# A minibinder at the surface of an archaeal DsrE family protein

The starting design was an 88-residue minibinder that laid two helices against its target, a DsrE family protein from Archaea.

Target sequence: MEERKKAYTIAIGDGAYTTERPYTMLRFAYTALLEGHTVNIFLVESGIFVGKKNQDPTTYDNVGKWLKDVIEEGANVKACGVCMKARGLSEDELLEGIKKTTMNGFLGMCEEADNIIFS

Starting binder sequence: NPELERMERMRKLLRTFLRALKRAIKRAKASPEQQEAVRKMAFKMLEAAFDPGKRDAALREFLRFVRAFPPYNGEERAAIYALLAKAQ

Predicted structure:
């Protein structure tokens, strides 16, 4: 009996390089995508900086490159526009493929989901 | 930093490996069993990217896997072998 494809919605709230949670969530997302599931990622609060272009950390692995790979594997990634405005991150500073969204957009992602992870 | 460079090479290898599978699927050259086997090996590579203690074993297993499940065109094969050689 073939397992049914599931939908995951993952909210990432921690800023890049402030905790390990963004890495853990991207590792989970990649795993779910490899298993054939749908993955929607909502970047919220300081988590919007996980999606920033031109990250060049020296001490930490590049979380932006991992997010870019997860997008290539099929994740749908959106960033909270209000959070971006509040923190001075412009749309042209986001990795290619990330679109702005709203809290209503996040609600829609959650309505589609079989599982919701707020990290 | 040598460890960050190793992680980056593992990330690139995983990405190249999965791109080759996608192309093989598009060409109808990967059976469901082969697709599952590639995904399982990809999971081990992903695990090893985040765990230095697992990296050497994962790369050896990956080398055995690639020999048993050859890339689908010469360009893809050359790219995989070049990255695999550098990662070792």

Helix 1 of the binder ran along a largely acidic stretch of the target. Near its beginning, L4 and M7 rested on the target loop containing T59, Y60 and D61. Further along, the binder's E8, R11, R15, R19 and K22 faced the target's K65, D69, E72 and E73, while L14 and L18 leaned against target Y30. Helix 2 brought R39, A42, F43, L46, A49 and F50 to a more hydrophobic surface made of the target's Y23, R27, Y30, T31, L34 and W66.

All structures and effects described here came from computational assessment of the interface, and none from experiment.

## Helix 1 beside the target's D61 and D69

The first variant, R11M, was computed to be strongly unfavorable relative to the starting design. In helix 1, the arginine had lain against the target's K65, W66 and D69 and formed a salt bridge with D69. With methionine, the binder could not be placed reliably on the target. Methionine retained a long, flexible chain but had no charge, which suggested that pairing with D69 was worth more than any relief from repulsion by the nearby K65. Arginine was kept.

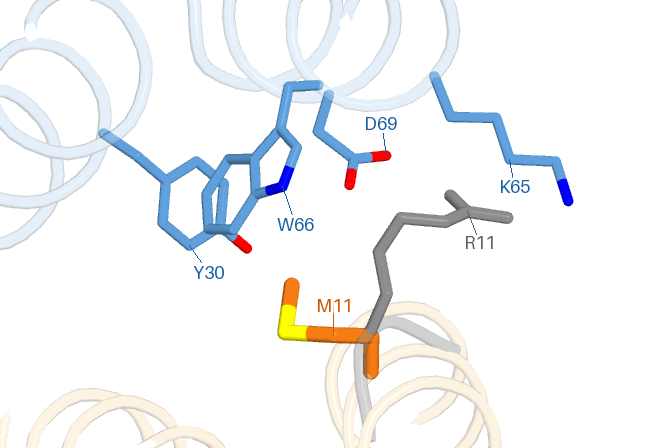
R11M near target Y30, K65, W66 and D69, with the old side chain in gray, the new one in orange and the target's residues in blue. These views use one predicted model apiece and draw its polar contacts as dashes; the description keeps to bonds found in a majority of the models.

One turn earlier in the helix, M7Y was computed to be unfavorable. Methionine had rested against D61 in the target loop, whereas tyrosine only grazed it. Binder R15 gained a hydrogen bond to the backbone of target D69, but the variant still fell short. A flexible chain probably followed the loop's surface better than a rigid ring did.

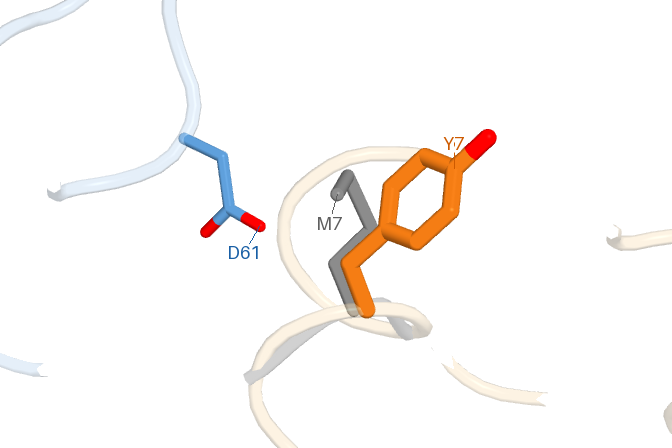
The M7Y replacement beside target D61.

## Helix 2 over the target's Y30 and T31

For L46M, the computed effect was unfavorable. The binder's leucine had touched the aromatic side chains of target Y30 and W66. Methionine held on to Y30 and reached T31, but let go of W66. Since both residues were hydrophobic and similar in size, the likely difference was shape, with the forked end of leucine better suited to spanning the rings.

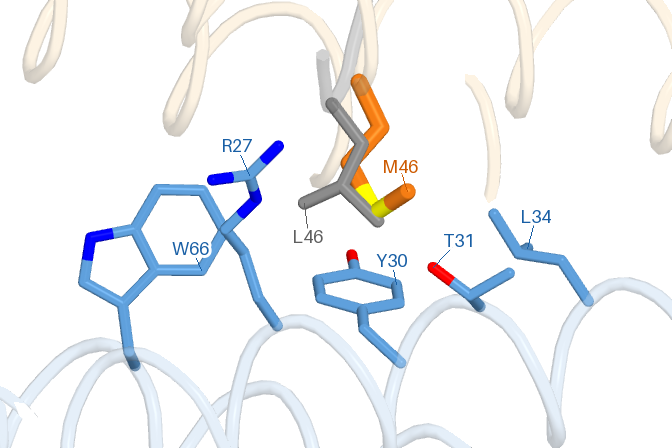
L46M among target R27, Y30, T31, L34 and W66.

The replacement F43S, also in helix 2, was computed to be favorable. Phenylalanine had pressed against target T31, while the much smaller serine only brushed L34 and E35. The contacts alone did not explain the gain, although the large ring may have hindered the way the helix settled onto the target. The F43S variant became the best design so far and the background for the next replacement.

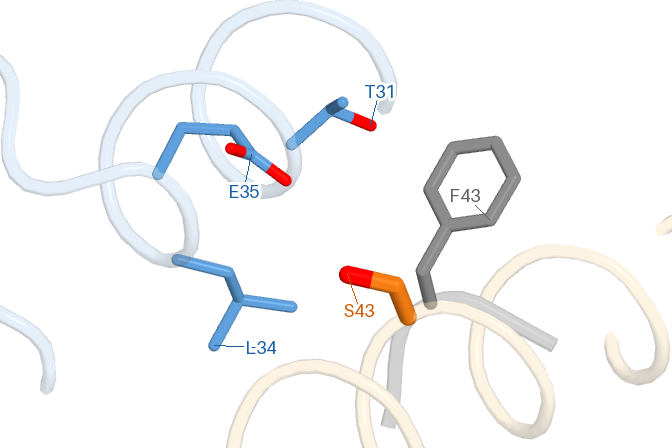
F43S with target T31, L34 and E35.

## Along the target-facing side of helix 1

R15S was computed to be about neutral. In the best design so far, binder R15 had a somewhat different set of partners from those at the start: it hydrogen-bonded to target Y30, lay along D69, E72 and E73, and formed salt bridges with E72 and E73. Serine made only glancing contact with Y30 and D69. The contacts did not show why so much could be given up, though exposed salt bridges often yield little net benefit because water also solvates the charges well. Arginine stayed in place.

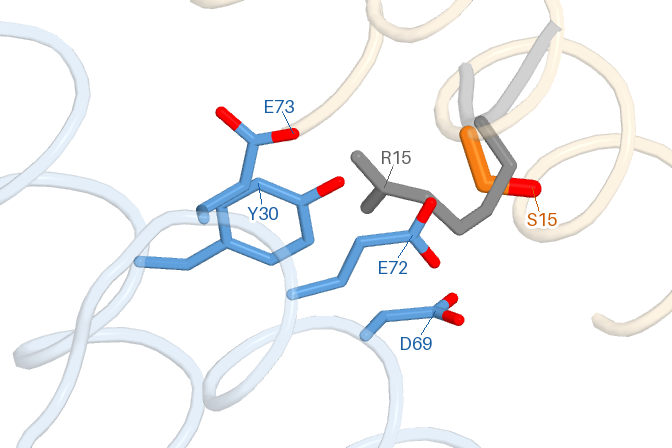
R15S facing target Y30, D69, E72 and E73.

Near the start of the helix, L4F made essentially no computed difference and was not carried forward. Leucine and phenylalanine both sat against T59, Y60 and D61 of the target loop. The site appeared to accept either an aliphatic or an aromatic side chain, with no reward for the extra bulk.

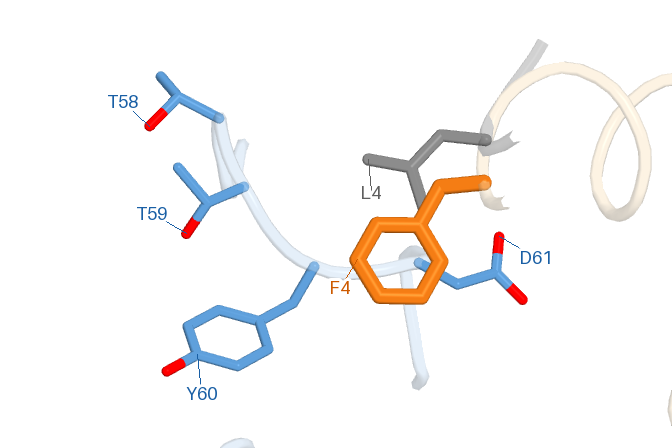
L4F alongside target T58, T59, Y60 and D61.

Computation found R11F strongly unfavorable. Arginine's salt bridge to target D69 and its contacts with K65 and W66 gave way to a complex with no dependable predicted arrangement. An aromatic ring might in principle have paired with W66, but phenylalanine fared poorly, as methionine had. Together, the two variants implied that hydrophobic surface could not stand in for arginine's charge and reach.

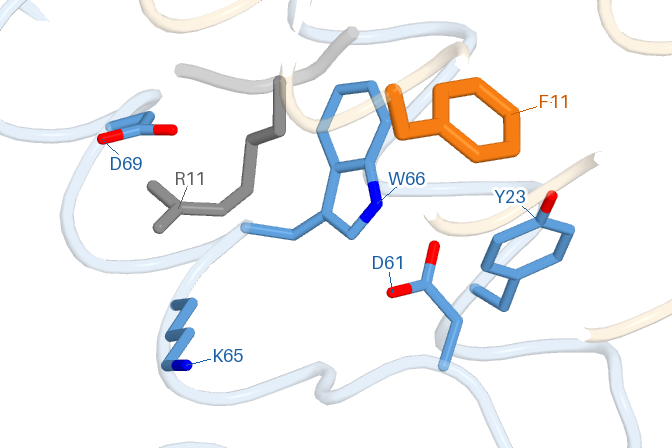
R11F with target Y23, D61, K65, W66 and D69.

The R15Y variant was computed to be highly unfavorable. Whereas arginine had linked target Y30 to the acidic patch of D69, E72 and E73, tyrosine left the binder's placement uncertain. Loss of charge was unlikely to be the whole cause, because serine had been tolerated. More plausibly, the broad, stiff ring did not fit a space that a slender arginine could thread through.

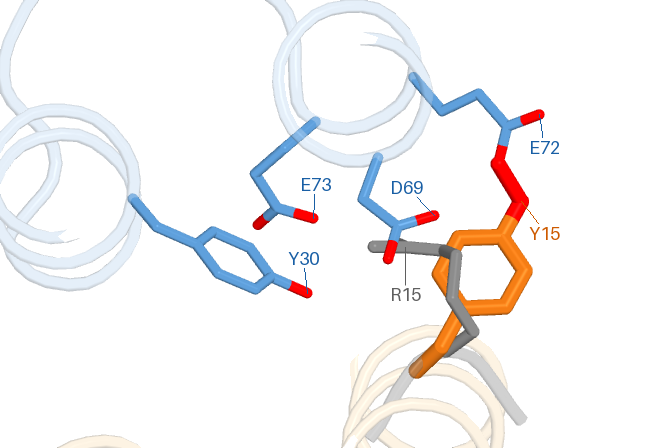
R15Y near target Y30, D69, E72 and E73.

At the same position, R15N was computed to be unfavorable. Asparagine touched target D69 and hydrogen-bonded to D69 and E72, but lacked arginine's salt bridges and its bond to Y30. Elsewhere, binder L46 picked up target L34. New hydrogen bonds were therefore no guarantee of improvement. Asparagine may have been large enough to displace water from the acidic patch without offsetting its charge, a cost that the smaller serine could have avoided.

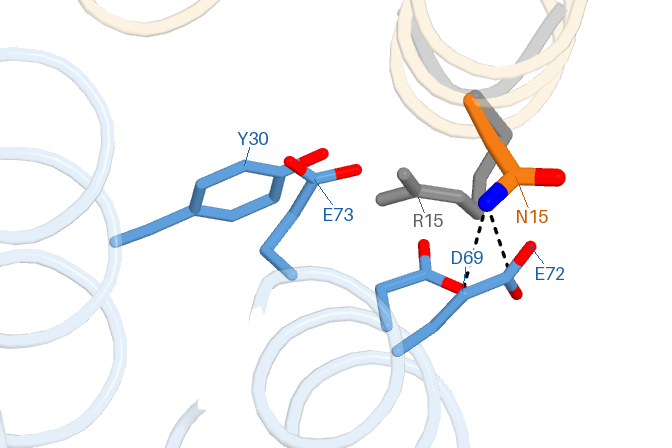
R15N and the target's Y30, D69, E72 and E73.

L18K had a strongly unfavorable computed effect. Leucine had sat where the hydrophobic and acidic surfaces met, touching target Y30, L34 and E73. Lysine retained L34 and made a salt bridge with E73, but lost Y30. The neighboring binder residue R15 also lost its hydrogen bond to Y30, along with its packing and salt bridge with E72. New contacts from binder M7, R19 and L46 to target Y23, E72 and L34, respectively, did not compensate. The added charge seemed both to remove useful nonpolar cover from Y30 and to disturb R15, and leucine was retained.

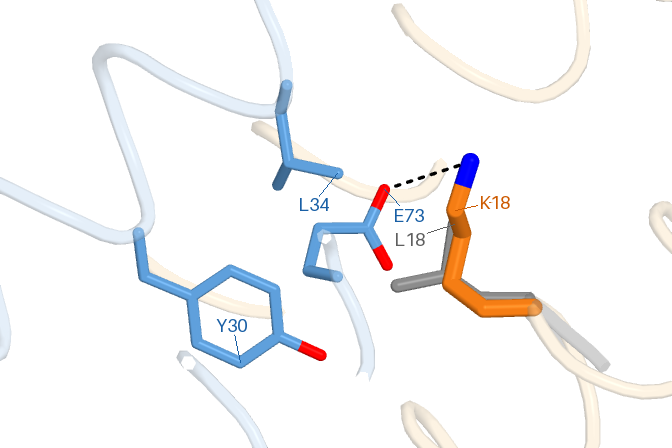
L18K between target Y30, L34 and E73.

## Helix 2 from the target's W66 to E35

A49I was computed to be favorable. Alanine had already touched target W66, and isoleucine had the same partner, probably covering more of the indole ring with its larger nonpolar side chain. Other contacts shifted too. Binder R19, L46 and F50 gained packing against target E72, L34 and Y23, respectively, while L4 lost target T59 and M7 lost D61. Binder E8 also no longer lay near the like charge of D61. Some of the benefit may thus have come from a small reseating of the whole binder. The variant, carrying F43S/A49I, became the best design so far.

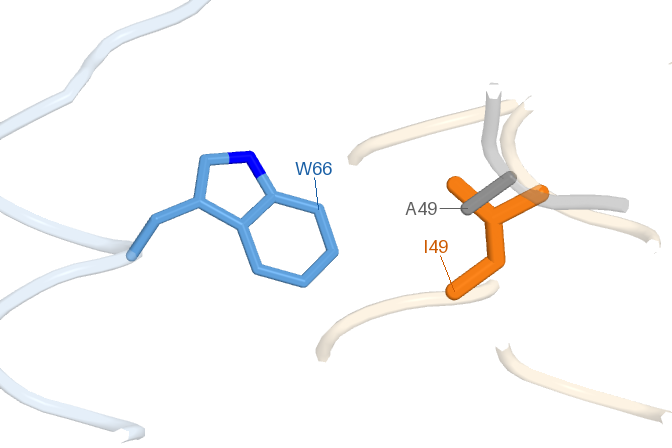
A49I next to target W66.

Against that design, I49Y was computed to be markedly unfavorable. Tyrosine still touched target W66 and added a hydrogen bond to D61, while binder L4 and L18 regained target T59 and E73, respectively. These contacts did not account for the decline. Across alanine, isoleucine and tyrosine, the simplest inference was that the site preferred a medium-sized nonpolar group to either a very small one or a long ring with a polar tip. Isoleucine remained.

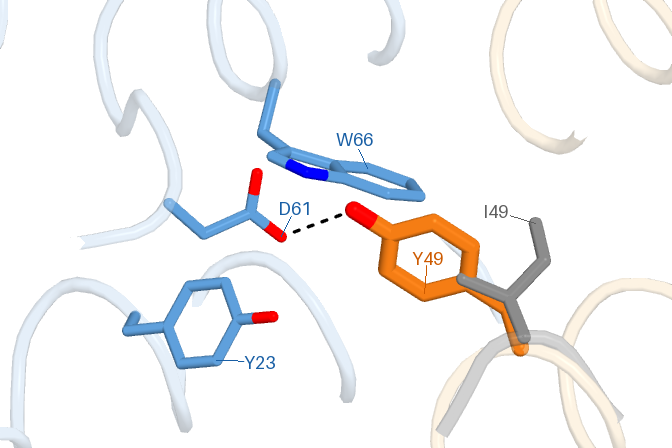
I49Y with target Y23, D61 and W66.

The computed effect of S43L was roughly neutral. Leucine settled against target T31, L34 and E35, where serine had only skimmed the latter two, and binder L46 lost its contact with L34. Because leucine did about as well as serine, the earlier gain at this position probably came from removing phenylalanine rather than from adding a hydroxyl group. Serine was carried forward.

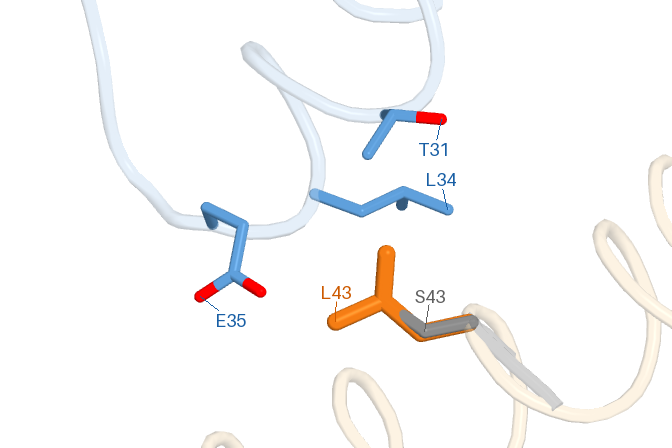
S43L beside target T31, L34 and E35.

## The two helices around the target's Y30 and beyond

Back in helix 1, R15I was computed to be strongly unfavorable. In the best design so far, arginine hydrogen-bonded to target Y30 and formed salt bridges with D69, E72 and E73. With isoleucine, no trustworthy model of the complex emerged. Like tyrosine, it presumably put too much uncharged bulk against the acidic patch. Of the residues tried here, only the small serine had matched the long, positive arginine.

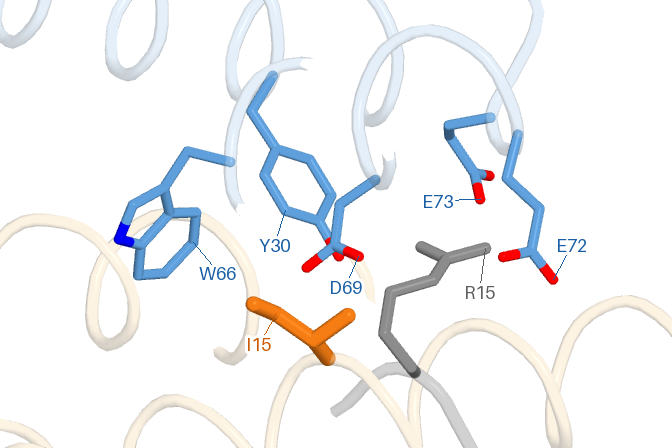
R15I laid onto the earlier design's pose, with target Y30, W66, D69, E72 and E73.

Further along helix 1, L21S was computed to be neither favorable nor unfavorable, and it was not adopted. Neither side chain made lasting contact with the target. Binder S43 gained a hydrogen bond to target E35, and binder K22 lost one to the backbone of E72. The result was consistent with a position lying outside the interface.

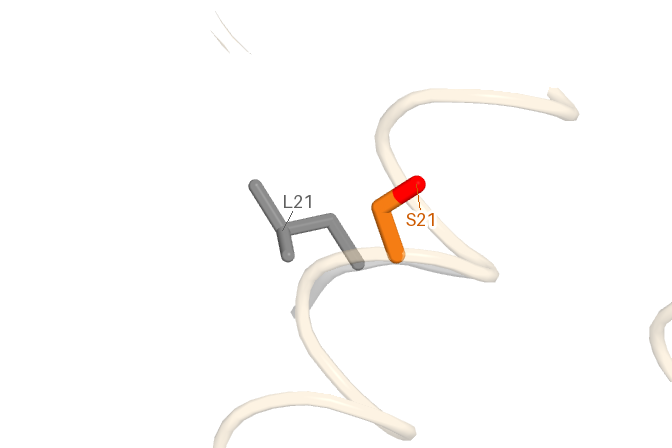
The L21S replacement, with no target residue close enough to be drawn.

In helix 2, L46V came out as highly unfavorable in the computation. Leucine had by then been touching target Y30, T31, L34 and W66, whereas valine, shorter by one carbon, reached only Y30. Binder R19 also lost its packing against target E72. Both valine and methionine had given up W66, which supported the idea that leucine's combination of length and shape mattered. Valine's lower preference for helices may have added to the cost.

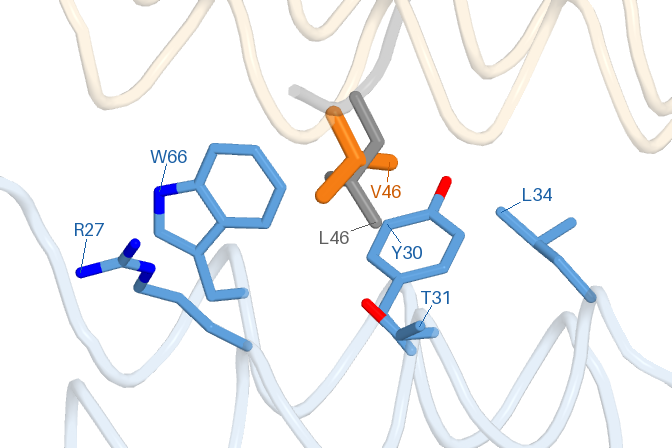
L46V among target R27, Y30, T31, L34 and W66.

The replacement L14W was computed to be strongly unfavorable. Leucine had projected from helix 1 onto target Y30, and with tryptophan the binder's position could no longer be predicted with confidence. There were thus no reliable new contacts to interpret, but crowding was a plausible cause, since binder R15, L18 and L46 already surrounded the same tyrosine.

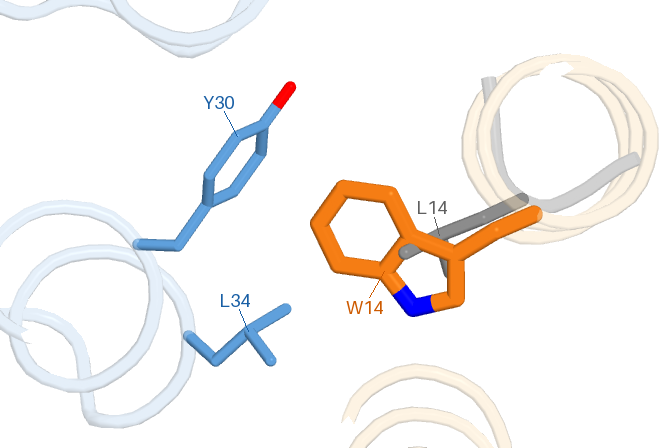
L14W near target Y30 and L34.

## The interface as a whole

The best design overall carried F43S/A49I. It was computed to be far more favorable than the starting design, and its interface was predicted with confidence.

Final binder sequence: NPELERMERMRKLLRTFLRALKRAIKRAKASPEQQEAVRKMASKMLEAIFDPGKRDAALREFLRFVRAFPPYNGEERAAIYALLAKAQ

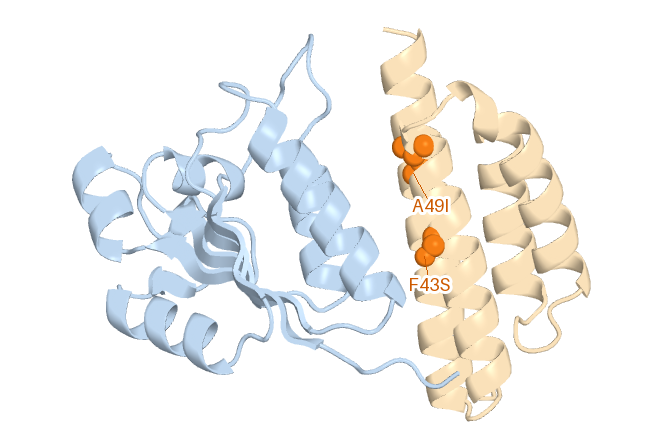
The whole final complex, with the target in pale blue, the binder in pale orange and the side chains changed by F43S/A49I as orange spheres.

The predictions favored a binder that met the target's Y30, L34 and W66 with closely fitting aliphatic side chains: leucine at binder positions 14, 18 and 46, and isoleucine at 49. Beside this hydrophobic center, they favored arginine at 11, paired with target D69, and either arginine or serine at 15, facing the acidic patch. Methionine was preferred to tyrosine at 7. Other positions allowed a choice, with leucine or phenylalanine at 4 and serine or leucine at 21 and 43. Binder E8, R19, K22, R39, A42 and F50 also contacted the target, but their importance was not tested.

The replacements to avoid, according to the predictions, were large aromatic rings at 14, 15, 43 and 49, hydrophobic substitutes for R11, isoleucine or asparagine at 15, lysine at 18, and side chains at 46 that lost touch with target W66. On this surface, a suitable size, shape and charge at each position appeared to matter more than adding a hydrogen bond or salt bridge.